The target was aspartate-semialdehyde dehydrogenase: MLEEDYAKHETPVISNNSANRNVEDVPVLIPEINGVHAQIIESQKKRLGTKRGFIVVKPNCSIQSYVPPINALMEYEPQTILACTYQAISGSGKTFSECPEILDNVIPFIEGEEEKSENEPLKIWGKIERGKIVNAKNPIITTQCIRVPVTNGHLAAVYVNFKNKSSKEEIINLWENFKAPEIVLNLPSAPKKFLQYFKEDNRPQTNLDRDYENGMGISMGRLREDKVFDYKFVCLSHNTLRGAAGGGVLSAEYLTAK

The starting binder was a nanobody (VHH): QVQLVESGGGLVQPGGSLRLSCAASGFTISLYLVSWVRQAPGEGFEWVSSIFGDVLTIDGDSAKGRFTTSRDDAKNTLYLQMSNLQPEDTGVYYCATGGPGEIFSGKGSWGQGTQVTVSS

Predicted structure:
Amino acid sequence: MLEEDYAKHETPVISNNSANRNVEDVPVLIPEINGVHAQIIESQKKRLGTKRGFIVVKPNCSIQSYVPPINALMEYEPQTILACTYQAISGSGKTFSECPEILDNVIPFIEGEEEKSENEPLKIWGKIERGKIVNAKNPIITTQCIRVPVTNGHLAAVYVNFKNKSSKEEIINLWENFKAPEIVLNLPSAPKKFLQYFKEDNRPQTNLDRDYENGMGISMGRLREDKVFDYKFVCLSHNTLRGAAGGGVLSAEYLTAK
Amino acid sequence: QVQLVESGGGLVQPGGSLRLSCAASGFTISLYLVSWVRQAPGEGFEWVSSIFGDVLTIDGDSAKGRFTTSRDDAKNTLYLQMSNLQPEDTGVYYCATGGPGEIFSGKGSWGQGTQVTVSS
Repeated sequence: MLEEDYAKHETPVISNNSANRNVEDVPVLIPEINGVHAQIIESQKKRLGTKRGFIVVKPNCSIQSYVPPINALMEYEPQTILACTYQAISGSGKTFSECPEILDNVIPFIEGEEEKSENEPLKIWGKIERGKIVNAKNPIITTQCIRVPVTNGHLAAVYVNFKNKSSKEEIINLWENFKAPEIVLNLPSAPKKFLQYFKEDNRPQTNLDRDYENGMGISMGRLREDKVFDYKFVCLSHNTLRGAAGGGVLSAEYLTAK
Repeated sequence: QVQLVESGGGLVQPGGSLRLSCAASGFTISLYLVSWVRQAPGEGFEWVSSIFGDVLTIDGDSAKGRFTTSRDDAKNTLYLQMSNLQPEDTGVYYCATGGPGEIFSGKGSWGQGTQVTVSS
């Protein structure tokens, strides 16, 4: 594959190729969250027979709205997550003119996206054991991934159960006070404030809020108790910036600075 | 005095190849983030690839592995090797410095672009 060709010719490469996301010594990197997974690269280099070349993968854009806010709440031990994603047409590499079937429509199927959205977070929260990233066992994640008539911005409606339920105020405080590791905060592409919470009932909106922190920040809103789950909320990220090019660039900055 | 100049575009038939060049002056290309970005007629910008330090970041989906990005530090030049070109690859190809968020907000330094046209 192209990524192996780059690595074997001694060029470190970051891509969004989903096949590499399941390779046990290839990190799926969100520097603010699992930057320590970069340590696996030494084991990968041994496997590939390279001195400088390696492969890193950025996560699927579908998860980048909900993984960061859930990550900030790990001390409450999330157990079960239901996420329904509302994904922009740009996530398919298309414009409205190239995808007229989305006009005045909602397409409730994105091939392969549910499996990726349910499994990739577990690797991101995984541990390095004996030269391999071993997936986390919790939370159990179930998703529905829906294509909507939006140019950019992936929104997710999230329901979550915790082992140790906390108050709404404490959850909002954890989001508003989240601080990435110092090395990440100082990177040129890093958001100054990774997570923000909107008190307004109608925020976040893809059109109004996708560009928060130059498209690298994550916005949440609508946090409230639920009749079935402990809490529900809405979250938003820019799928072509944080979810694609920006996430890749931030990872490149992180790997160069280490 | 930062300057980026793209070249190598042109008219090519489907299945053909082109090599785009981005010559940088006024800064050392290996010390900054530099990206390939393209714009199809009437559409928004699509990020293709970036390089920072020695680390390359690519969009593995947009070109389906048909594009290869490289940098020649001695010539202070970024390259995009495109193969098996298709009509949907038609557009203006730019190189730019600055983060993707800065580029899409109108910040950063841009070249004038080079036209790639894939047509019979």

Residues are numbered sequentially along each chain, not by an antibody scheme. No binder described here was made or assayed, and all structures and binding effects are predictions.

The site combined a target strand (V13 to S15), its flanking loops, and helical surfaces around target Y6 and from target A245 to T256. The binder's CDR2 ran alongside the strand, with L56 and I58 making backbone hydrogen bonds to target P12 and I14. Binder L33, W47, F52 and P100 rested on the A245 to T256 surface. The starting binder served as the best design so far until a candidate displaced it.

The first candidate was F52K+I58Y. Binder F52 had lain against target A252, E253 and T256, and I58 against target L2, Y6, V13 and S15. Relative to the best design so far, the pair was predicted to be highly detrimental to binding. No reliable binding arrangement emerged. Lysine may have covered the helix less well than a flat ring, or tyrosine may have been too bulky beside the strand.

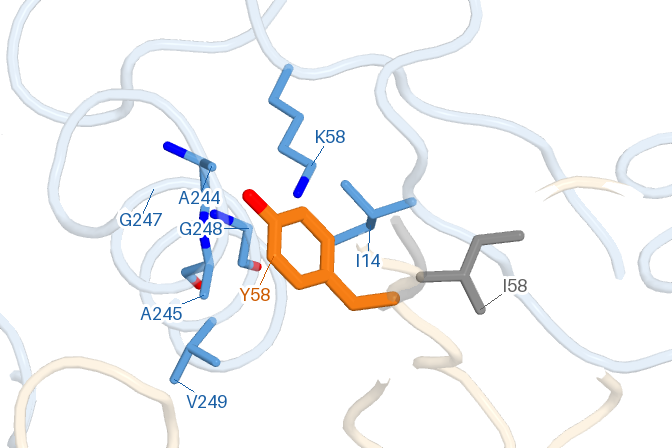
I58Y laid onto the earlier pose near target I14, A245 and G248, with the old side chain gray, the new one orange and target residues blue. Here and below, any dashes link polar atoms that lie close in one sampled model; the discussion ignores those that don't recur across predictions.

Next came F52R+T57A+F104N. Besides the helix contacts of F52, binder T57 had touched target I14 and G248 and hydrogen-bonded to the G248 backbone, while F104 had touched target L241. Of the two designs, the better predicted binder was, by far, the best design so far. The variant could not be placed with confidence. It gave up two aromatic rings and shortened a packed side chain, so lost nonpolar contact was a plausible cause.

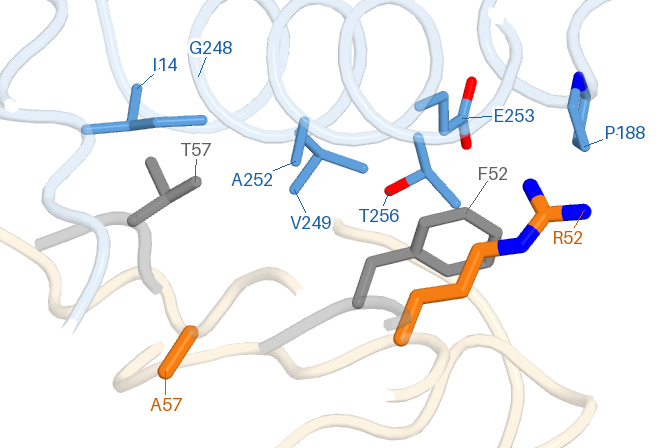
F52R and T57A with target I14, G248, A252, E253 and T256.

V55G+I58V+D59P changed the segment along the strand. Binder V55 had nestled among target P12, I14 and A252, I58 had paired with target I14, and D59 had hydrogen-bonded to target N16. The edits rendered the binder much less sticky in the model, and no dependable pose was found. Two side chains shrank, while glycine added flexibility and proline removed a backbone NH. Any of these could have unsettled the pairing.

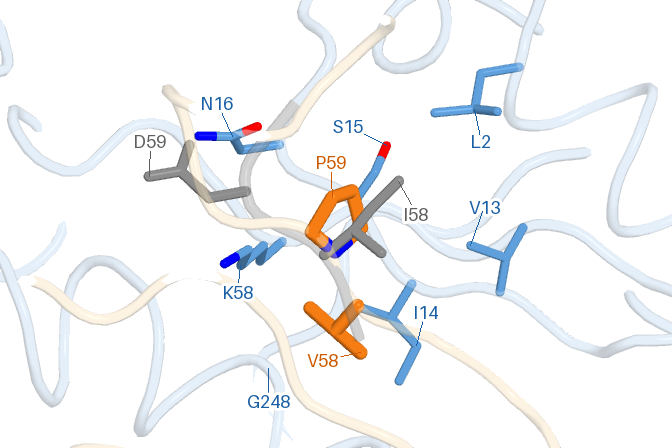
I58V and D59P laid onto the earlier pose beside target V13, I14, S15 and N16.

In S50W+G53A, binder S50 had only grazed target V249, and G53 had only grazed target T256. The combination was predicted to be strongly detrimental to binding. W50 packed against target A245 and V249, and A53 remained marginal. Elsewhere, F52 lost target T256, T57 lost its hydrogen bond to target G248, and I58 lost target L2. The large ring may have displaced its neighbors, though it was not tried alone.

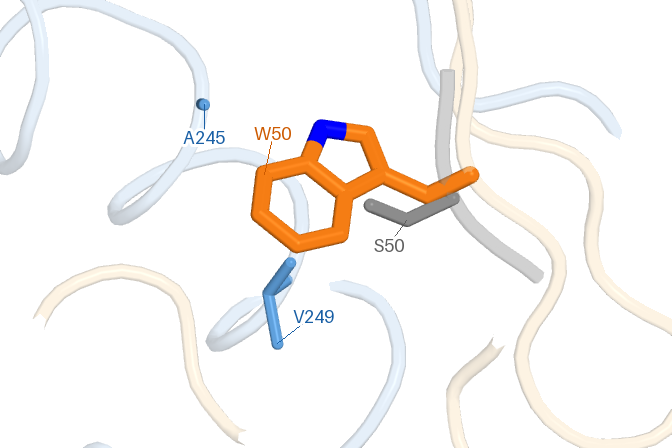
S50W with target A245 and V249.

V55Y altered just the binder valine among target P12, I14 and A252. Between this variant and the best design so far, the prediction heavily favored the latter. The variant had no convincing pose, suggesting that the space between strand and helix could not take an aromatic ring.

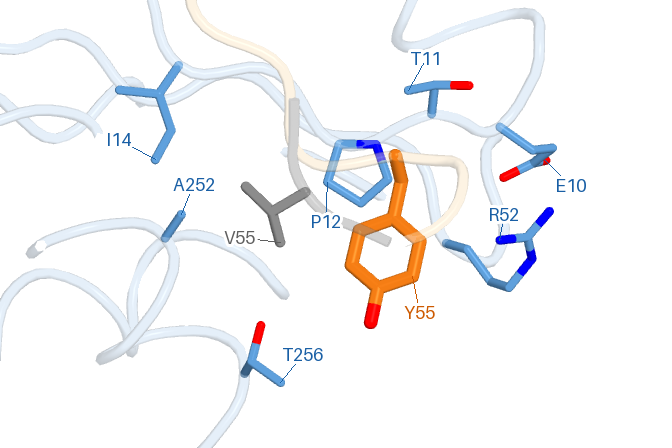
V55Y laid onto the earlier pose near target P12, I14, A252 and T256.

E102Q removed the charge from a CDR3 residue that had no consistent contact with the target. It left the binder far less sticky in the prediction. Q102 found no steady partner either, while F52 lost target A252, T57 lost its hydrogen bond to target G248, and I58 lost target S15. The contacts did not explain why this edit had such distant effects.

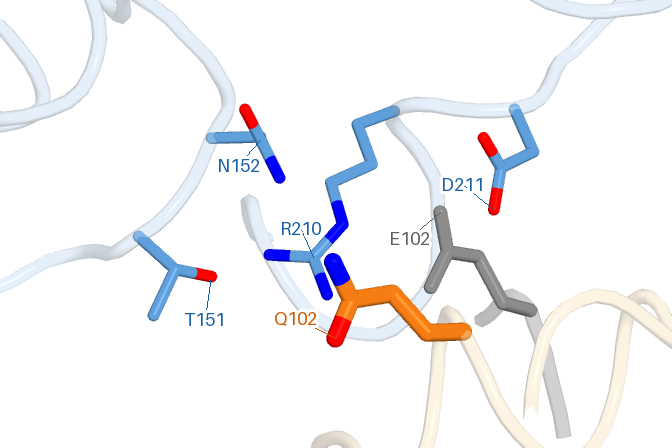
E102Q near target T151, N152, R210 and D211, with the old binder laid onto the new pose.

L33Y+D54Q replaced a binder leucine that rested on target V249 and an aspartate that formed a salt bridge with target R52. The pair was expected to be very detrimental to binding, and its placement was uncertain. Crowding by tyrosine and loss of the charge pair were both possible causes.

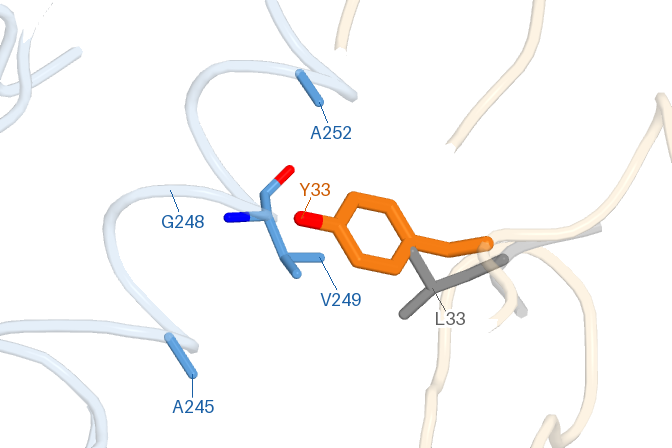
L33Y laid onto the earlier pose near target A245, G248, V249 and A252.

L33Q changed only the leucine on target V249. The stronger predicted binder, by a wide margin, was the best design so far. The variant settled into no trustworthy pose. A polar amide was probably a poor partner for the valine's methyl groups, and with the tyrosine result this pointed to a preference for an aliphatic side chain.

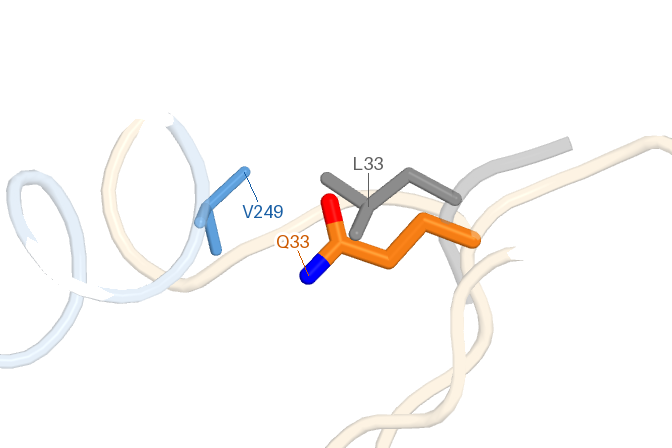
L33Q with target V249.

L56W enlarged a binder residue that touched target Y6 and V13 and made backbone hydrogen bonds with target P12 and I14. In the model it rendered the binder much less sticky, with no well-defined pose. The indole was perhaps too large to sit comfortably beside the paired backbones.

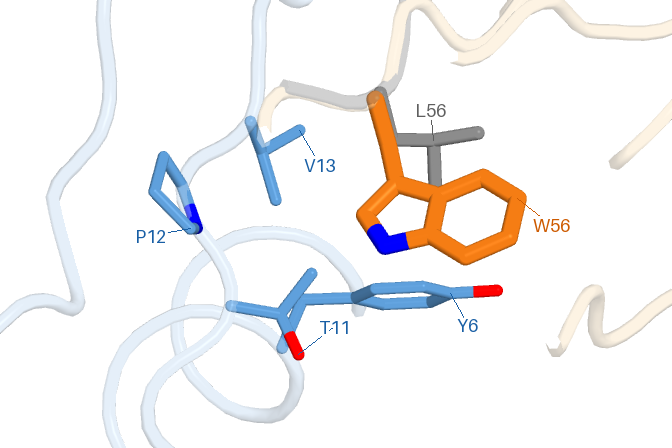
L56W with target Y6, T11, P12 and V13.

In V55T+F104V, binder V55 had contacted target P12, I14 and A252, and F104 had contacted target L241. These edits were predicted to harm binding severely, and the complex could not be modelled reliably. Threonine kept valine's shape but put a hydroxyl into a nonpolar spot, while valine at 104 had less reach than phenylalanine. Either could have been responsible.

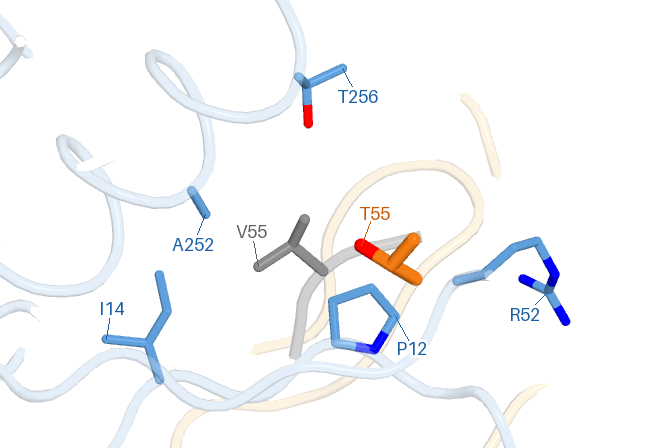
V55T laid onto the earlier pose near target P12, I14 and A252.

V55I+T57I+G101P followed. Binder V55 had sat among target P12, I14 and A252, T57 had packed on target I14 and hydrogen-bonded to target G248, and G101 had brushed target N214 and L241. Of the two designs, the better predicted binder was the variant, which became the best design so far.

I55 kept the valine's partners. I57 gave up the hydrogen bond but packed against target I14, G248 and A252, and P101 met target M216 and G246. Binder L33, D54 and E102 gained contacts with target E253, P12 and P188, respectively, while framework contacts with target Y6 and a hydrogen bond to target T95 disappeared. The isoleucines probably filled the space between strand and helix more fully, and proline may have stiffened CDR3, but their contributions could not be separated.

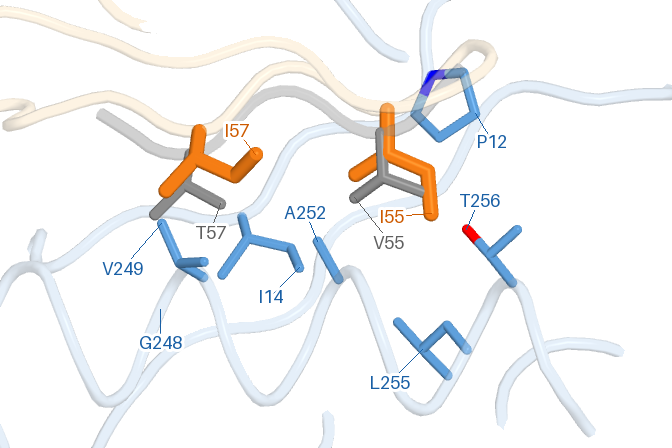
V55I and T57I with target P12, I14, G248, V249 and A252.

On this background, D54N neutralized a binder aspartate that now lay against target P12. It made the binder less sticky in the prediction. N54 only skimmed target T11 and P12. Binder P101 lost target G246 and E102 lost target P188, although T68 regained target Y6. The negative charge may have helped near target R52, but the starting salt bridge was no longer a steady contact, so that explanation was tentative.

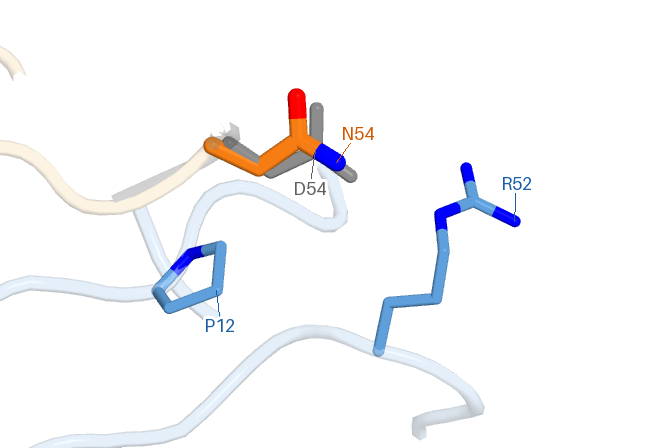
D54N with target P12 and R52.

L56W was then tried on the updated design, where binder L56 touched target Y6 and paired with target P12 and I14. Relative to the best design so far, it was predicted to be highly detrimental. W56 kept the backbone bonds and target Y6, and it reached target T11. However, L33 lost target E253, E102 lost target P188, and binder E43 came close to the like-charged target E98. Accommodating the bulky ring may have shifted the binder unfavorably.

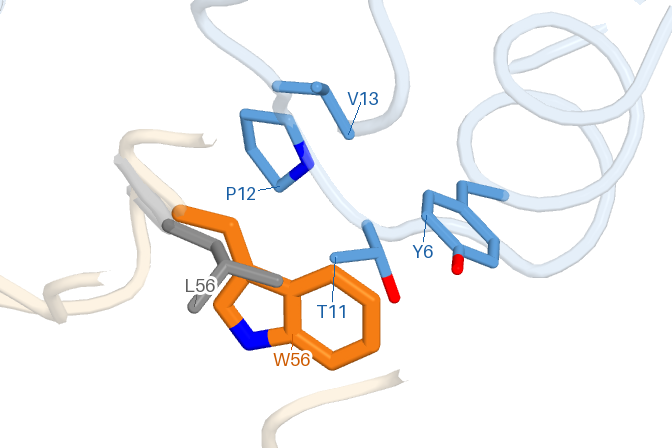
L56W on the updated design, with target Y6, T11, P12 and V13.

G53K added a long side chain where the binder had no stable target contact. The variant was the better predicted binder of the two and was carried forward. K53 packed against target T256, as did I55, while L56 gained target V13 and I57 gained target V249. Contacts from L33 to target E253, D54 to target P12 and P101 to target M216 were lost. Lysine made no salt bridge, so the benefit may have come from its carbon chain and a closer seating of CDR2.

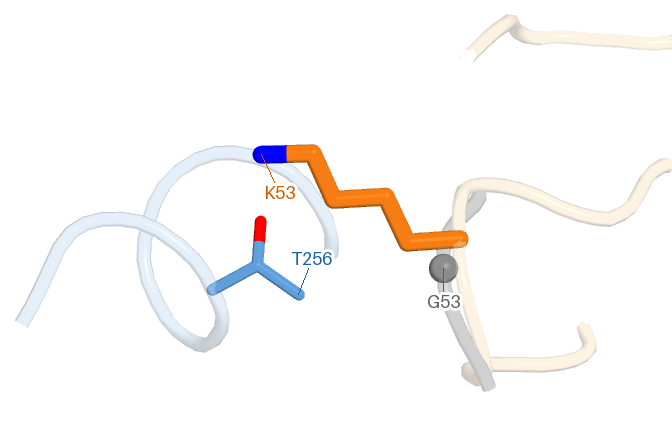
G53K with target T256.

In L56H+E102Q, binder L56 had touched target Y6 and V13 while pairing with the strand, and E102 had lacked a steady partner. Together the edits rendered the binder stickier in the model, and this became the best design so far.

H56 kept the backbone bonds and packed against target Y6 and T11. Q102 hydrogen-bonded to target S189 and the backbone of target P188. Binder D61 gained a hydrogen bond to target N17 and P101 touched target M216 and G246, while I55, I57 and I58 lost target L255, V249 and E3, respectively. Histidine may have supplied a ring small enough to fit where tryptophan had done poorly. E102Q alone had fared badly on the starting design, so any benefit from it probably depended on other edits, perhaps the neighboring proline.

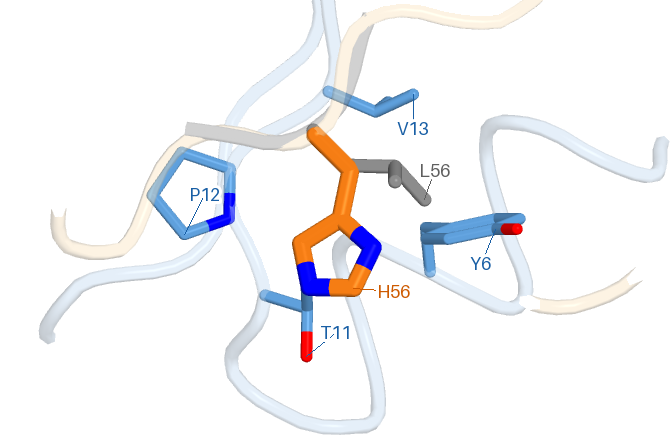
L56H with target Y6, T11, P12 and V13.

S50N enlarged the binder serine that made only glancing contact with target V249. It was predicted to be strongly detrimental to binding. N50 and I57 both packed against target V249, but G60 lost its backbone hydrogen bond to target S15 and D61 lost its hold on target N17. As with tryptophan, a larger residue at 50 added local contact while others loosened, suggesting little spare room.

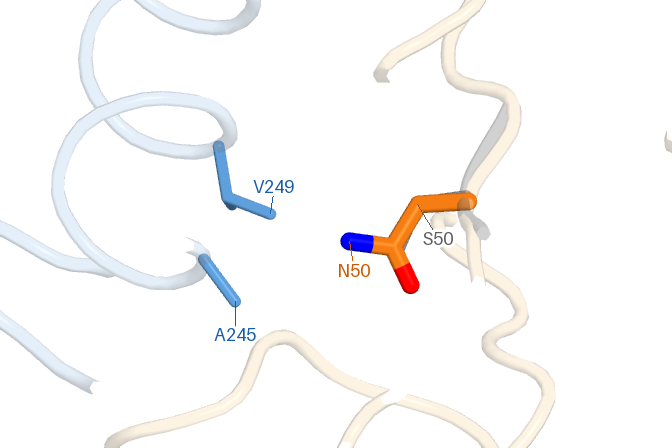
S50N with target A245 and V249.

In I57L+G99L+P101K, binder I57 had packed against target G248 and A252, G99 had grazed target V249, and P101 had rested on target M216 and G246. The better predicted binder was the best design so far. L57 traded target A252 for V249, and L99 made only faint contacts. K101 formed a salt bridge with target D211 and touched target N214 and L241. Despite a few gains elsewhere, W47 lost target A245, F52 lost target T256, and G60 lost its bond to target S15. The new charge pair apparently did not offset the altered packing, though no single edit could be blamed.

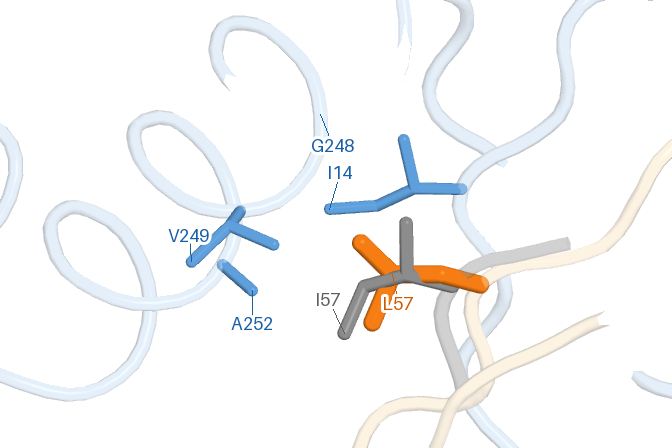
I57L with target I14, G248, V249 and A252.

The best design overall carried G53K+V55I+L56H+T57I+G101P+E102Q. It had a confidently modelled interface and was predicted to bind far better than the start: QVQLVESGGGLVQPGGSLRLSCAASGFTISLYLVSWVRQAPGEGFEWVSSIFKDIHIIDGDSAKGRFTTSRDDAKNTLYLQMSNLQPEDTGVYYCATGGPPQIFSGKGSWGQGTQVTVSS

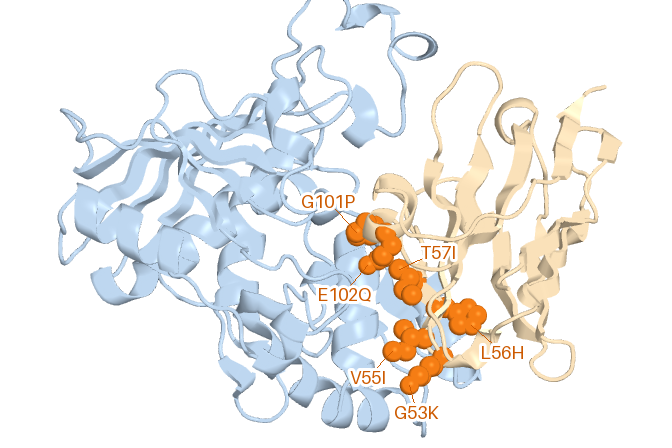
The final complex, with the target pale blue, the binder pale orange and the side chains that differ from the start shown as orange spheres.

For this target, the predictions favored a CDR2 paired through its backbone with target P12 and I14, with binder residues 59 to 61 hydrogen-bonding to target S15 through S18. The preferred design had isoleucines at binder positions 55, 57 and 58, leucine at 33 against target V249, and phenylalanine at 52 across the helix. It also had a small serine at 50, aspartate at 54 and a modest ring at 56. Lysine at 53 was favored, although its contact with target T256 was not evident in the final model. In CDR3, proline at 101 met target M216 and G246 and glutamine at 102 bonded to target P188 and S189, but both were favored only alongside other edits.

The predictions argued against tyrosine at 55, tryptophan at 56, glutamine at 33, asparagine at 54 and larger residues at 50. Long charged side chains at 52 also fared poorly, though only combinations were tried. A new local contact was often not enough when it came with looser packing on the helix or fewer hydrogen bonds along the strand.